# Recognition of lumazine synthase by a minibinder

The target was 6,7-dimethyl-8-ribityllumazine synthase from Thermobifida fusca.

Target sequence: MSGAGRPEYTVDAQGLTLGVVATRWNAEVVEPMLERALAAAEQCKVAETTVVRVAGAVEIPVVAQELARTHDAVVALGAVIRGDTPHFDYVCQSFTHGLTEVALRTEVPVGNGVLTCDTLEQARDRAGLPDSKEDKGWEAAVAALDTALVLRKLRDARGQRDGRPRPTTT

Starting binder sequence: GLFITYMFGGKKITIIDDVPISDELNAELQRKVNELAERLNKEIDPKDPLGRVKAYRAVKKLIDEFLEAHQ

This is the structural model for those sequences.
Amino acid sequence: MSGAGRPEYTVDAQGLTLGVVATRWNAEVVEPMLERALAAAEQCKVAETTVVRVAGAVEIPVVAQELARTHDAVVALGAVIRGDTPHFDYVCQSFTHGLTEVALRTEVPVGNGVLTCDTLEQARDRAGLPDSKEDKGWEAAVAALDTALVLRKLRDARGQRDGRPRPTTT
Amino acid sequence: GLFITYMFGGKKITIIDDVPISDELNAELQRKVNELAERLNKEIDPKDPLGRVKAYRAVKKLIDEFLEAHQ
Repeated sequence: MSGAGRPEYTVDAQGLTLGVVATRWNAEVVEPMLERALAAAEQCKVAETTVVRVAGAVEIPVVAQELARTHDAVVALGAVIRGDTPHFDYVCQSFTHGLTEVALRTEVPVGNGVLTCDTLEQARDRAGLPDSKEDKGWEAAVAALDTALVLRKLRDARGQRDGRPRPTTT
Repeated sequence: GLFITYMFGGKKITIIDDVPISDELNAELQRKVNELAERLNKEIDPKDPLGRVKAYRAVKKLIDEFLEAHQ
């Protein structure tokens, strides 16, 4: 099951840079996730990491967009816990659509490490703490780095084709 | 606001946060972080798979204590 006994997935991201936007709210789960994302960056050999703090999940997309202009991959870290009001759905929809827009507009992968849970206990179970069942900070960071490498391969292949006339046979 | 950069294991980490701190205090904090990072690079095993996290925790603690002392 997630967390216990799972292999830690890594990629060789040597030379890549990672931007991290992490919320200040829900620090008891977001700080552990940030540490897991930094551990993933270390294991993936990331060259430079920038960590930017924002208040909450609604503030993430605009900062992620700015980070995407100067980094090869971005990861968003946060936690949205359902409360007594209907704002949970608005916040979840806002940042999710925002992150998708950022990735497509900038053509830079954005890992979604923003937990959306009914309870703080559920969020702790996903934050990569020693007792957690899942490790969302690590997983989101590696996914963003892996995607950046895939995009590099696709772009390299496009550049090679663009530089050569195609053979013509009759 | 807070803008701190340090090197650990030959890798650069930058921390940015919009907290109330003057440019002068940020520069003082940066100097303290530089001194800490130098010690951490000597003390933490370069092959420690959690070395970057351990360095981050130490730097974060220094930042938090510094901000609290100057609020």

All structures and all shifts in binding described here were computed predictions, and none was checked by experiment.

## The paired strand and the start of the second helix

The first step, I16E/D18Y/D48K, sent predicted affinity far below that of the starting design. Binder E16 kept the backbone hydrogen bonds to target V51 and R53, but set a carboxylate against the nonpolar target V52, a plausible cost. Y18 and K48 only grazed the target, while binder P49 and G51 lost their backbone bonds to target Q43 and E42. The start remained the running best.

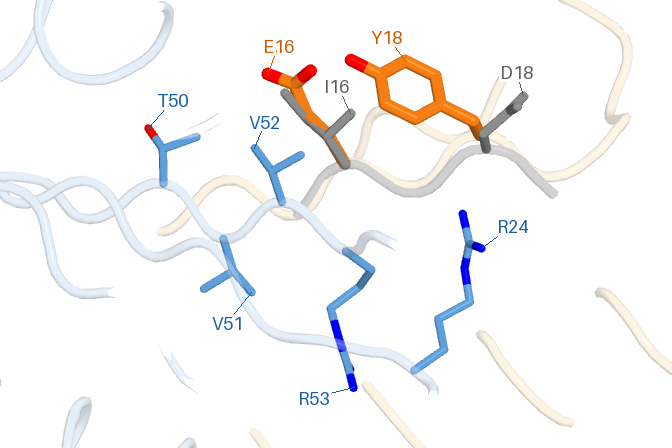
I16E and D18Y near target R24, V52 and R53, with old side chains in gray, new ones in orange and target residues in blue. Only one of the repeated predictions is pictured each time, with dashes for its possible hydrogen bonds; a bond that most other predictions lack is treated as absent in the text.

K11Y/K12H/T14N left predicted affinity about level and was not kept. Binder Y11 spread across target residues V46 to T49 and hydrogen-bonded to the last of them, and N14 bonded to target T50. Losses elsewhere, including the contacts of binder V53 with target E35 and L38, may have offset these gains.

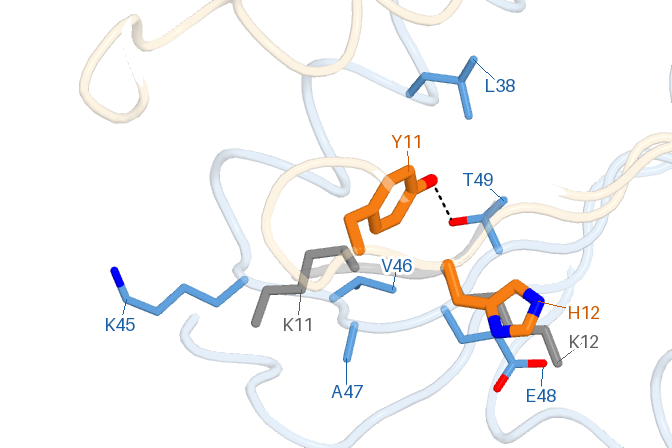
K11Y and K12H beside target V46, A47, E48 and T49.

With K11M/K12R/I13L, predicted affinity rose, giving a new running best. Binder M11 lay against target E42 instead of A47, and R12 preserved the backbone pairing with target A47 and T49. Where I13 had only brushed target T49, leucine rested on both that residue and L38. A closer fit against the target helix probably helped, though no single substitution could be credited.

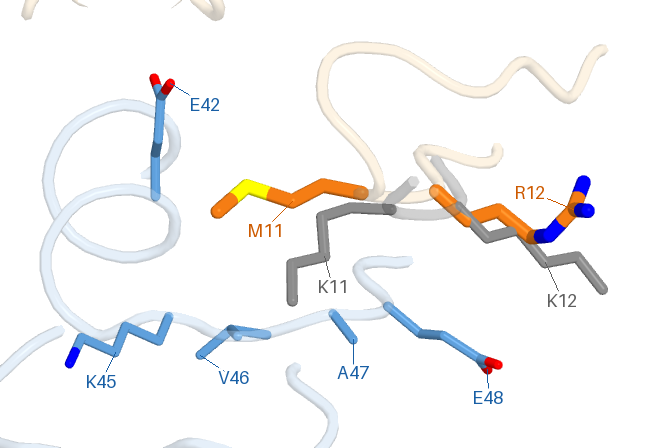
K12R and K11M with target E42, A47 and E48.

Predicted affinity rose again with D45A/R52L, and both substitutions were carried forward. Binder position 45 made no lasting contact in either form. L52, like the arginine before it, met target L38 and E42 and made a backbone bond to the latter, while binder M11 now also reached target A41 and V46. Leucine may have suited this partly nonpolar patch better, but its effect was not separated from that of D45A.

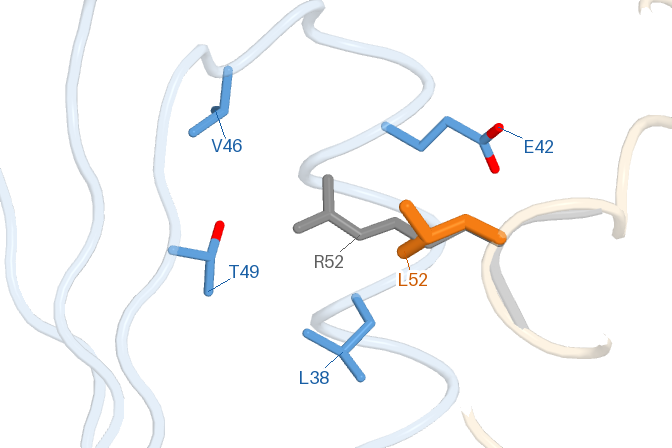
R52L among target L38, E42, V46 and T49.

M11K/R12K/L13I restored the original strand, and predicted affinity fell. Binder K11 touched target A47 in place of A41, E42 and V46, and I13 withdrew from target L38 and scarcely reached T49. The M11, R12 and L13 combination thus held its advantage in a second background and stayed in the running best.

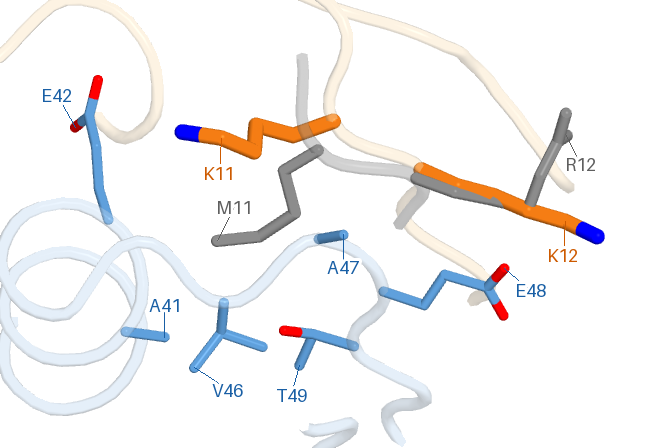
M11K and R12K near target A41, E42, V46, A47 and E48.

R12L/L13T/L52R brought a steep fall in predicted affinity and was discarded. Binder L12 retained the strand pairing, but T13 traded contact with target L38 for a hydrogen bond to target T49. Binder R52 also left target L38, forming a salt bridge with E42. The new polar bonds apparently did not repay the lost packing, which included that of binder V53 against target E35 and A39.

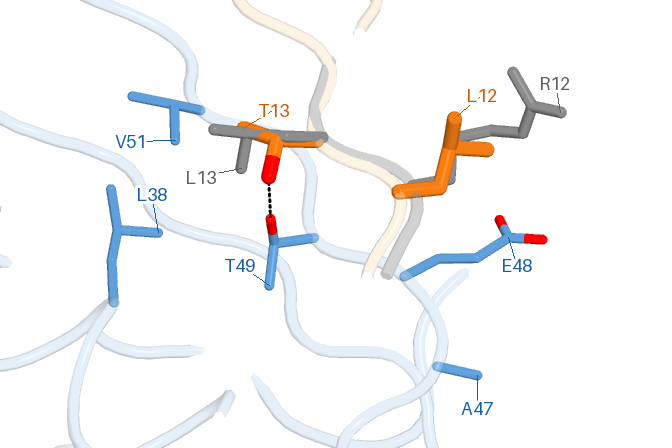
R12L and L13T with target L38, A47, E48 and T49.

Predicted affinity also dropped far below the running best with L13S/D17E/L52Y. Binder S13 and Y52 each hydrogen-bonded to target T49, but the serine no longer reached target L38. E17 preserved the salt bridge to target R24. A gap left by serine or crowding by tyrosine could have contributed, as could the lost bond between binder Y56 and target E31.

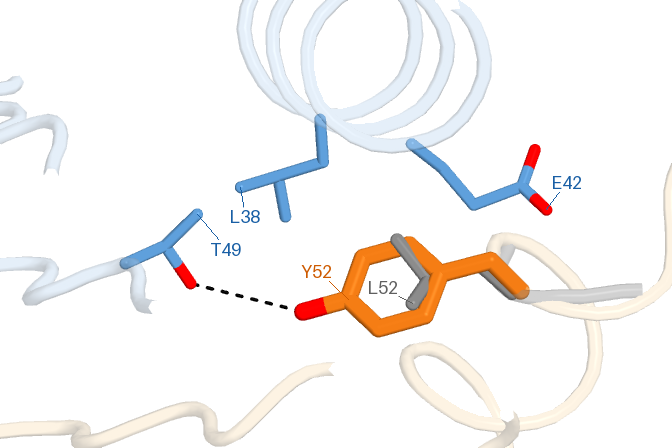
L52Y beside target L38, E42 and T49.

## The helix face and the strand side chains

After R12Y/V53I/Y56A, predicted affinity slipped slightly, and the running best stood. Binder Y12 kept the backbone pairing, and I53 met target E35 and A39 just as valine had. Alanine at binder position 56 gave up the hydrogen bond to target E31 and nearly all contact with target E35 and L38. So small a penalty suggested that Y56 was not essential, or that the other substitutions partly compensated.

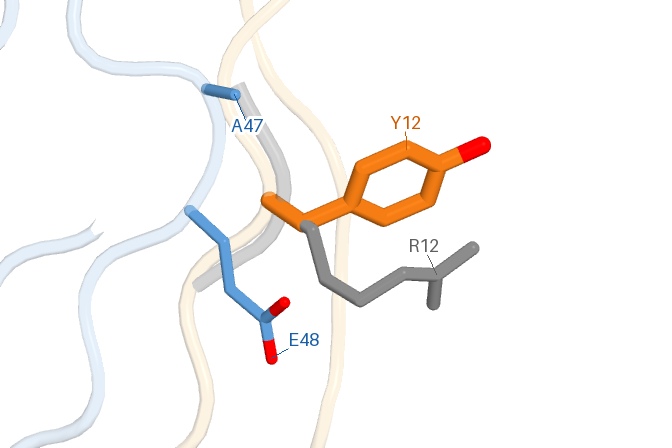
R12Y next to target A47 and E48.

L13S/I16L/K60E lowered predicted affinity sharply and was set aside. Serine again separated binder position 13 from target L38, this time without bonding to T49. Binder L16 still lay on target V52 but lost its backbone bond to target R53, and E60 lacked even the lysine's faint contact with target E31. The strand seemed to have loosened at both its middle and its end.

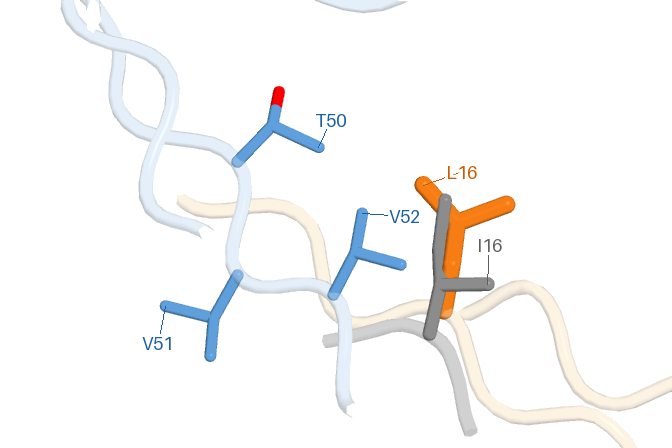
I16L along target T50, V51 and V52.

A fall in predicted affinity followed M11I/R12N/I16A, which was not retained. Binder I11 only skimmed the region that methionine had occupied, A16 no longer covered target V52, and the unchanged L13 lost target L38. Since N12 and A16 maintained their backbone bonds, reduced side-chain packing was the likelier cause.

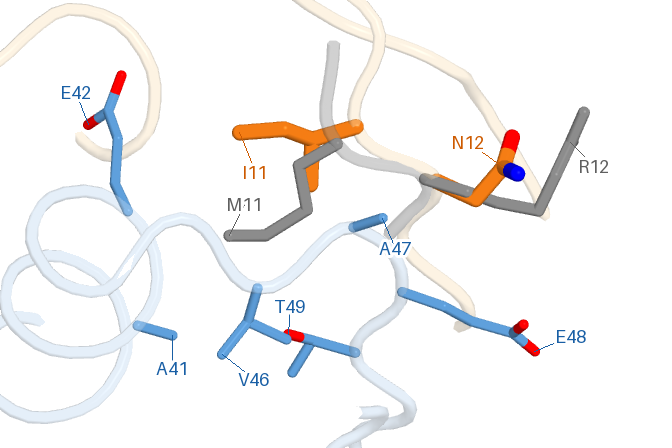
M11I and R12N near target E42, V46, A47 and E48.

M11L/L52S made little difference to predicted affinity, so the running best was unchanged. Of the methionine's partners, binder L11 held only target E42. S52 lost target L38 but kept the backbone bond to target E42 and added a hydrogen bond through its hydroxyl, which perhaps made up for the smaller nonpolar surface.

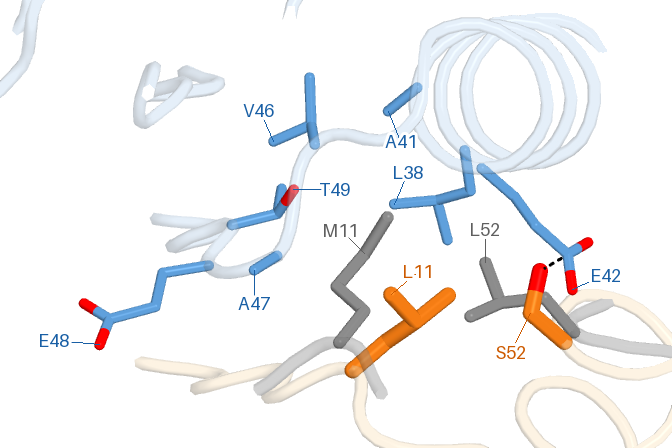
M11L and L52S with target L38, A41, E42 and V46.

With M11W/D18M/R57V, predicted affinity fell heavily, and the design was dropped. Binder W11 hydrogen-bonded to target E42 but left A41 and V46. Its bulk may have disturbed the strand, since binder R12 lost its backbone bond to target A47 and L13 parted from target L38. M18 hardly touched target R24, while R57V removed the salt bridge to target E35, another possible cause.

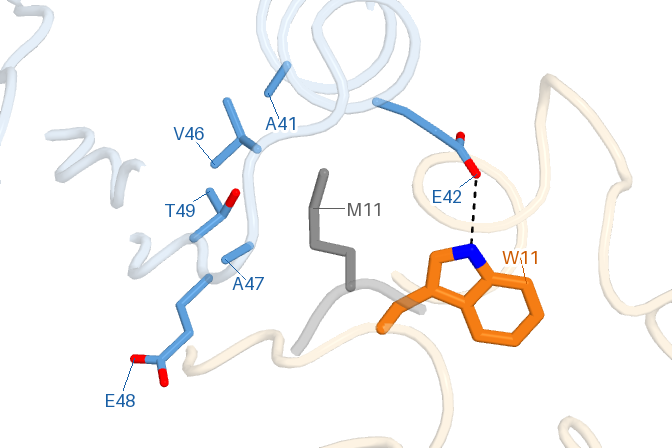
M11W near target A41, E42, V46 and A47.

M11Q/A69E took predicted affinity below the running best. Binder Q11 touched target V46 and hydrogen-bonded to its backbone, but gave up target A41 and E42. Binder position 69 had no stable contact before or after, so the loss of methionine's packing offered the more direct explanation, although the added negative charge could not be excluded.

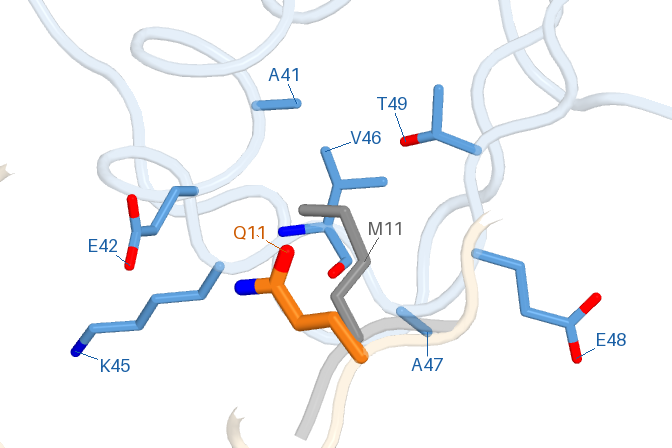
M11Q beside target A41, E42 and V46.

The step R12K/L13Q/L52R produced a large fall in predicted affinity and was rejected. Polar bonds were plentiful: binder K12 formed a salt bridge with target E48, Q13 bonded to target T49 while still touching L38, and R52 bonded to the backbone of target V46. The contacts did not readily explain so large a loss, though stripping water from polar groups can cost more than their new bonds return.

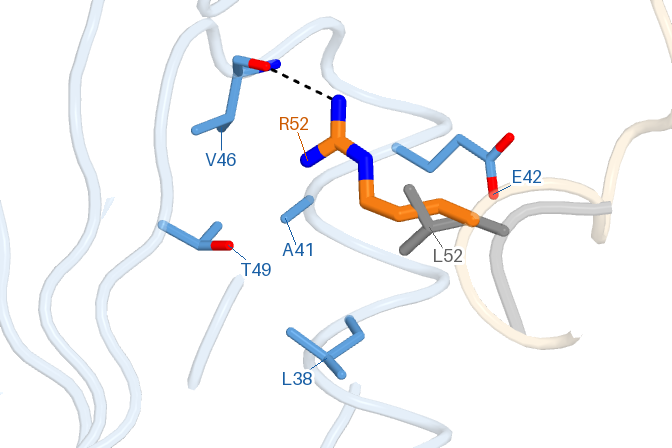
L52R among target L38, E42, V46 and T49.

Predicted affinity held roughly steady with M11R/L13H/R31K, which was not adopted. Binder R11 lay along target K45 and A47 and bonded to the backbone of target V46, while K31 had no lasting contact. Binder H13 bonded to target T49 and lost L38. In this combination, therefore, a polar residue at position 13 was tolerated.

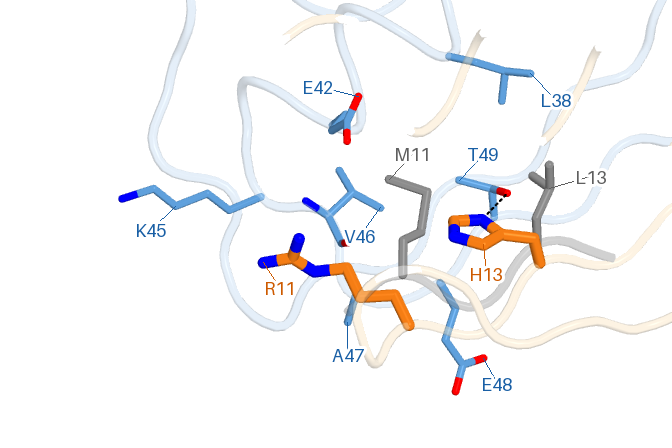
M11R and L13H with target L38, K45, V46, A47 and T49.

Y6F/L13I/E35K likewise left predicted affinity about the same and the running best in place. Binder positions 6 and 35 stayed out of steady contact. I13 again lost target L38, while binder R12 gained a salt bridge to target E48. The result cautioned against attributing the earlier strand gain to L13 alone.

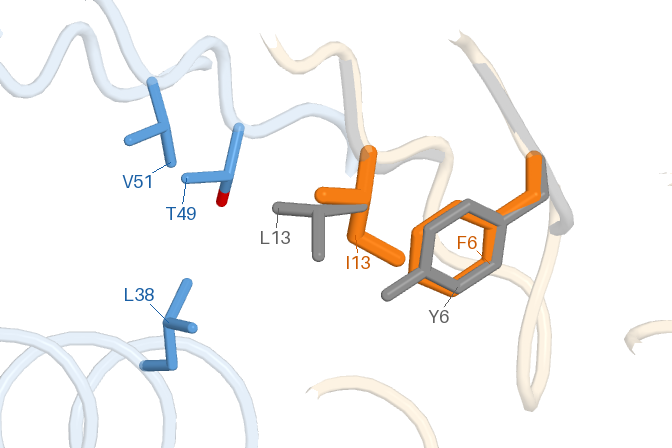
L13I and Y6F, shown with target L38, T49 and V51.

## The strand and its neighbouring loops

I15L/L50N/Q71R raised predicted affinity slightly and became the running best. Binder L15 settled against target V51, which isoleucine had only grazed, and binder Y56 gained a hydrogen bond to target R53. N50 made marginal contact with target E42, and R71 had no steady partner. The closer nonpolar fit at position 15 was a reasonable, though unisolated, source of the gain.

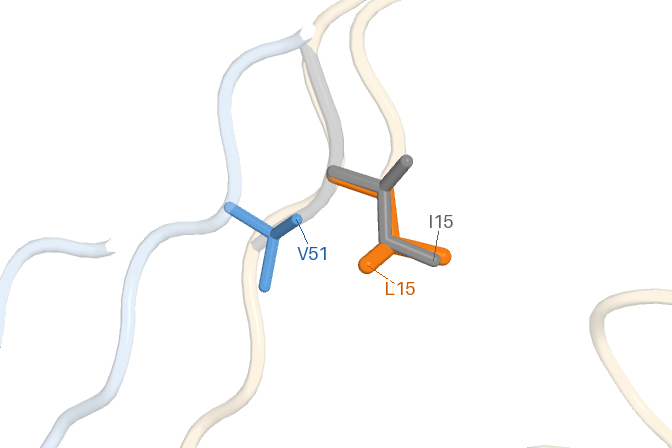
I15L next to target V51.

M11R/D18N/L52I did not appreciably move predicted affinity and was not carried forward. Binder R11 again found target K45 and the backbone of V46, and N18 stayed at the fringe of target R24. I52 held target E42 but lost L38. New contacts from binder Y56 to target E31 and L34 may have balanced the losses.

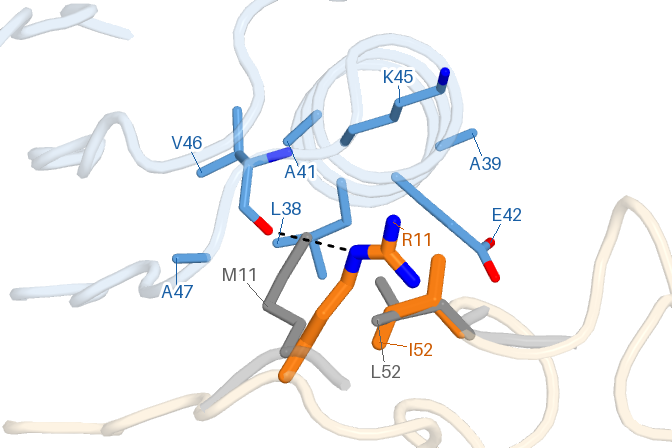
M11R and L52I near target L38, E42, K45 and V46.

With M11K/D18N/N50D, predicted affinity was essentially unchanged, and the running best stood. Binder K11 rested on target K45 and bonded to the backbone of target E42, whereas earlier lysines here had rested on target A47. That arrangement may have made up for methionine's packing. N18 and D50 only brushed the target.

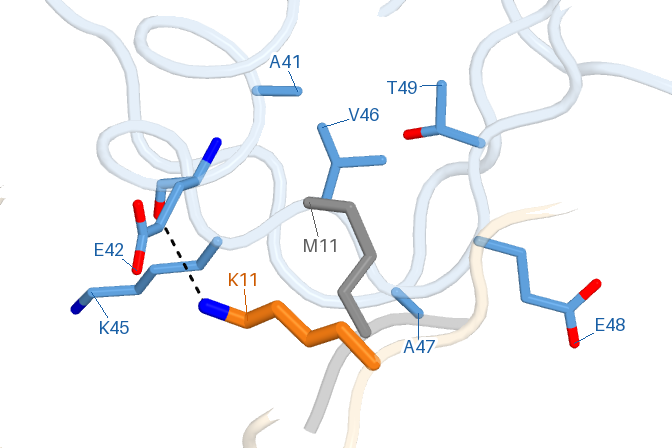
M11K beside target E42, K45 and V46.

## The assembled interface

The best design overall carried K11M/K12R/I13L/I15L/D45A/L50N/R52L/Q71R. Its predicted affinity was far above that of the start, and its interface was modelled with confidence.

Final binder sequence: GLFITYMFGGMRLTLIDDVPISDELNAELQRKVNELAERLNKEIAPKDPNGLVKAYRAVKKLIDEFLEAHR

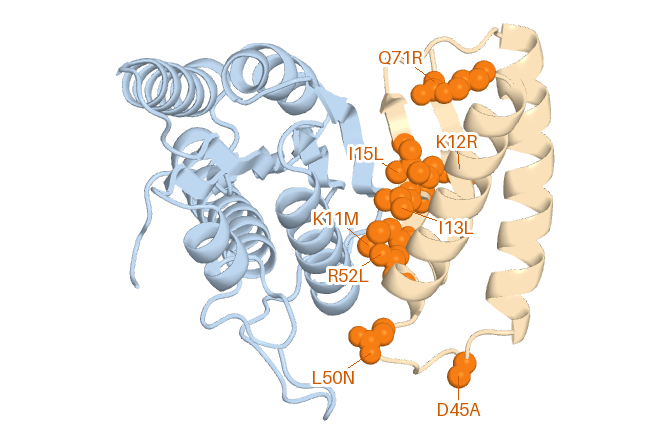
The final complex, with the target in pale blue, the binder in pale orange and side chains that differ from the start as orange spheres.

The predictions favored a binder strand paired with target residues A47 to R53 through the backbones of positions 12, 14 and 16. Position 12 kept its pairing with many side chains. Isoleucine was favored at 16, over target V52, since glutamate, leucine and alanine each appeared only in combinations that lowered predicted affinity.

Between these positions, the preferred binder residues were M11, L13 and L15. Position 11 also tolerated leucine, arginine or lysine in some combinations, while designs with tryptophan, isoleucine or glutamine there fared worse. At 13, isoleucine and histidine could be accommodated, but serine, threonine and glutamine always accompanied large falls, albeit alongside other substitutions.

On the binder helix, the predictions favored leucine at 52, against target L38 and E42, with isoleucine or serine tolerated and arginine or tyrosine best avoided. Binder V53 and Y56 covered more of the target helix, and every running best kept the salt bridges from binder D17 to target R24 and from binder R57 to target E35. Overall, the models favored intact strand pairing and snug, medium-sized nonpolar side chains, and trading that packing for extra polar bonds never raised predicted affinity.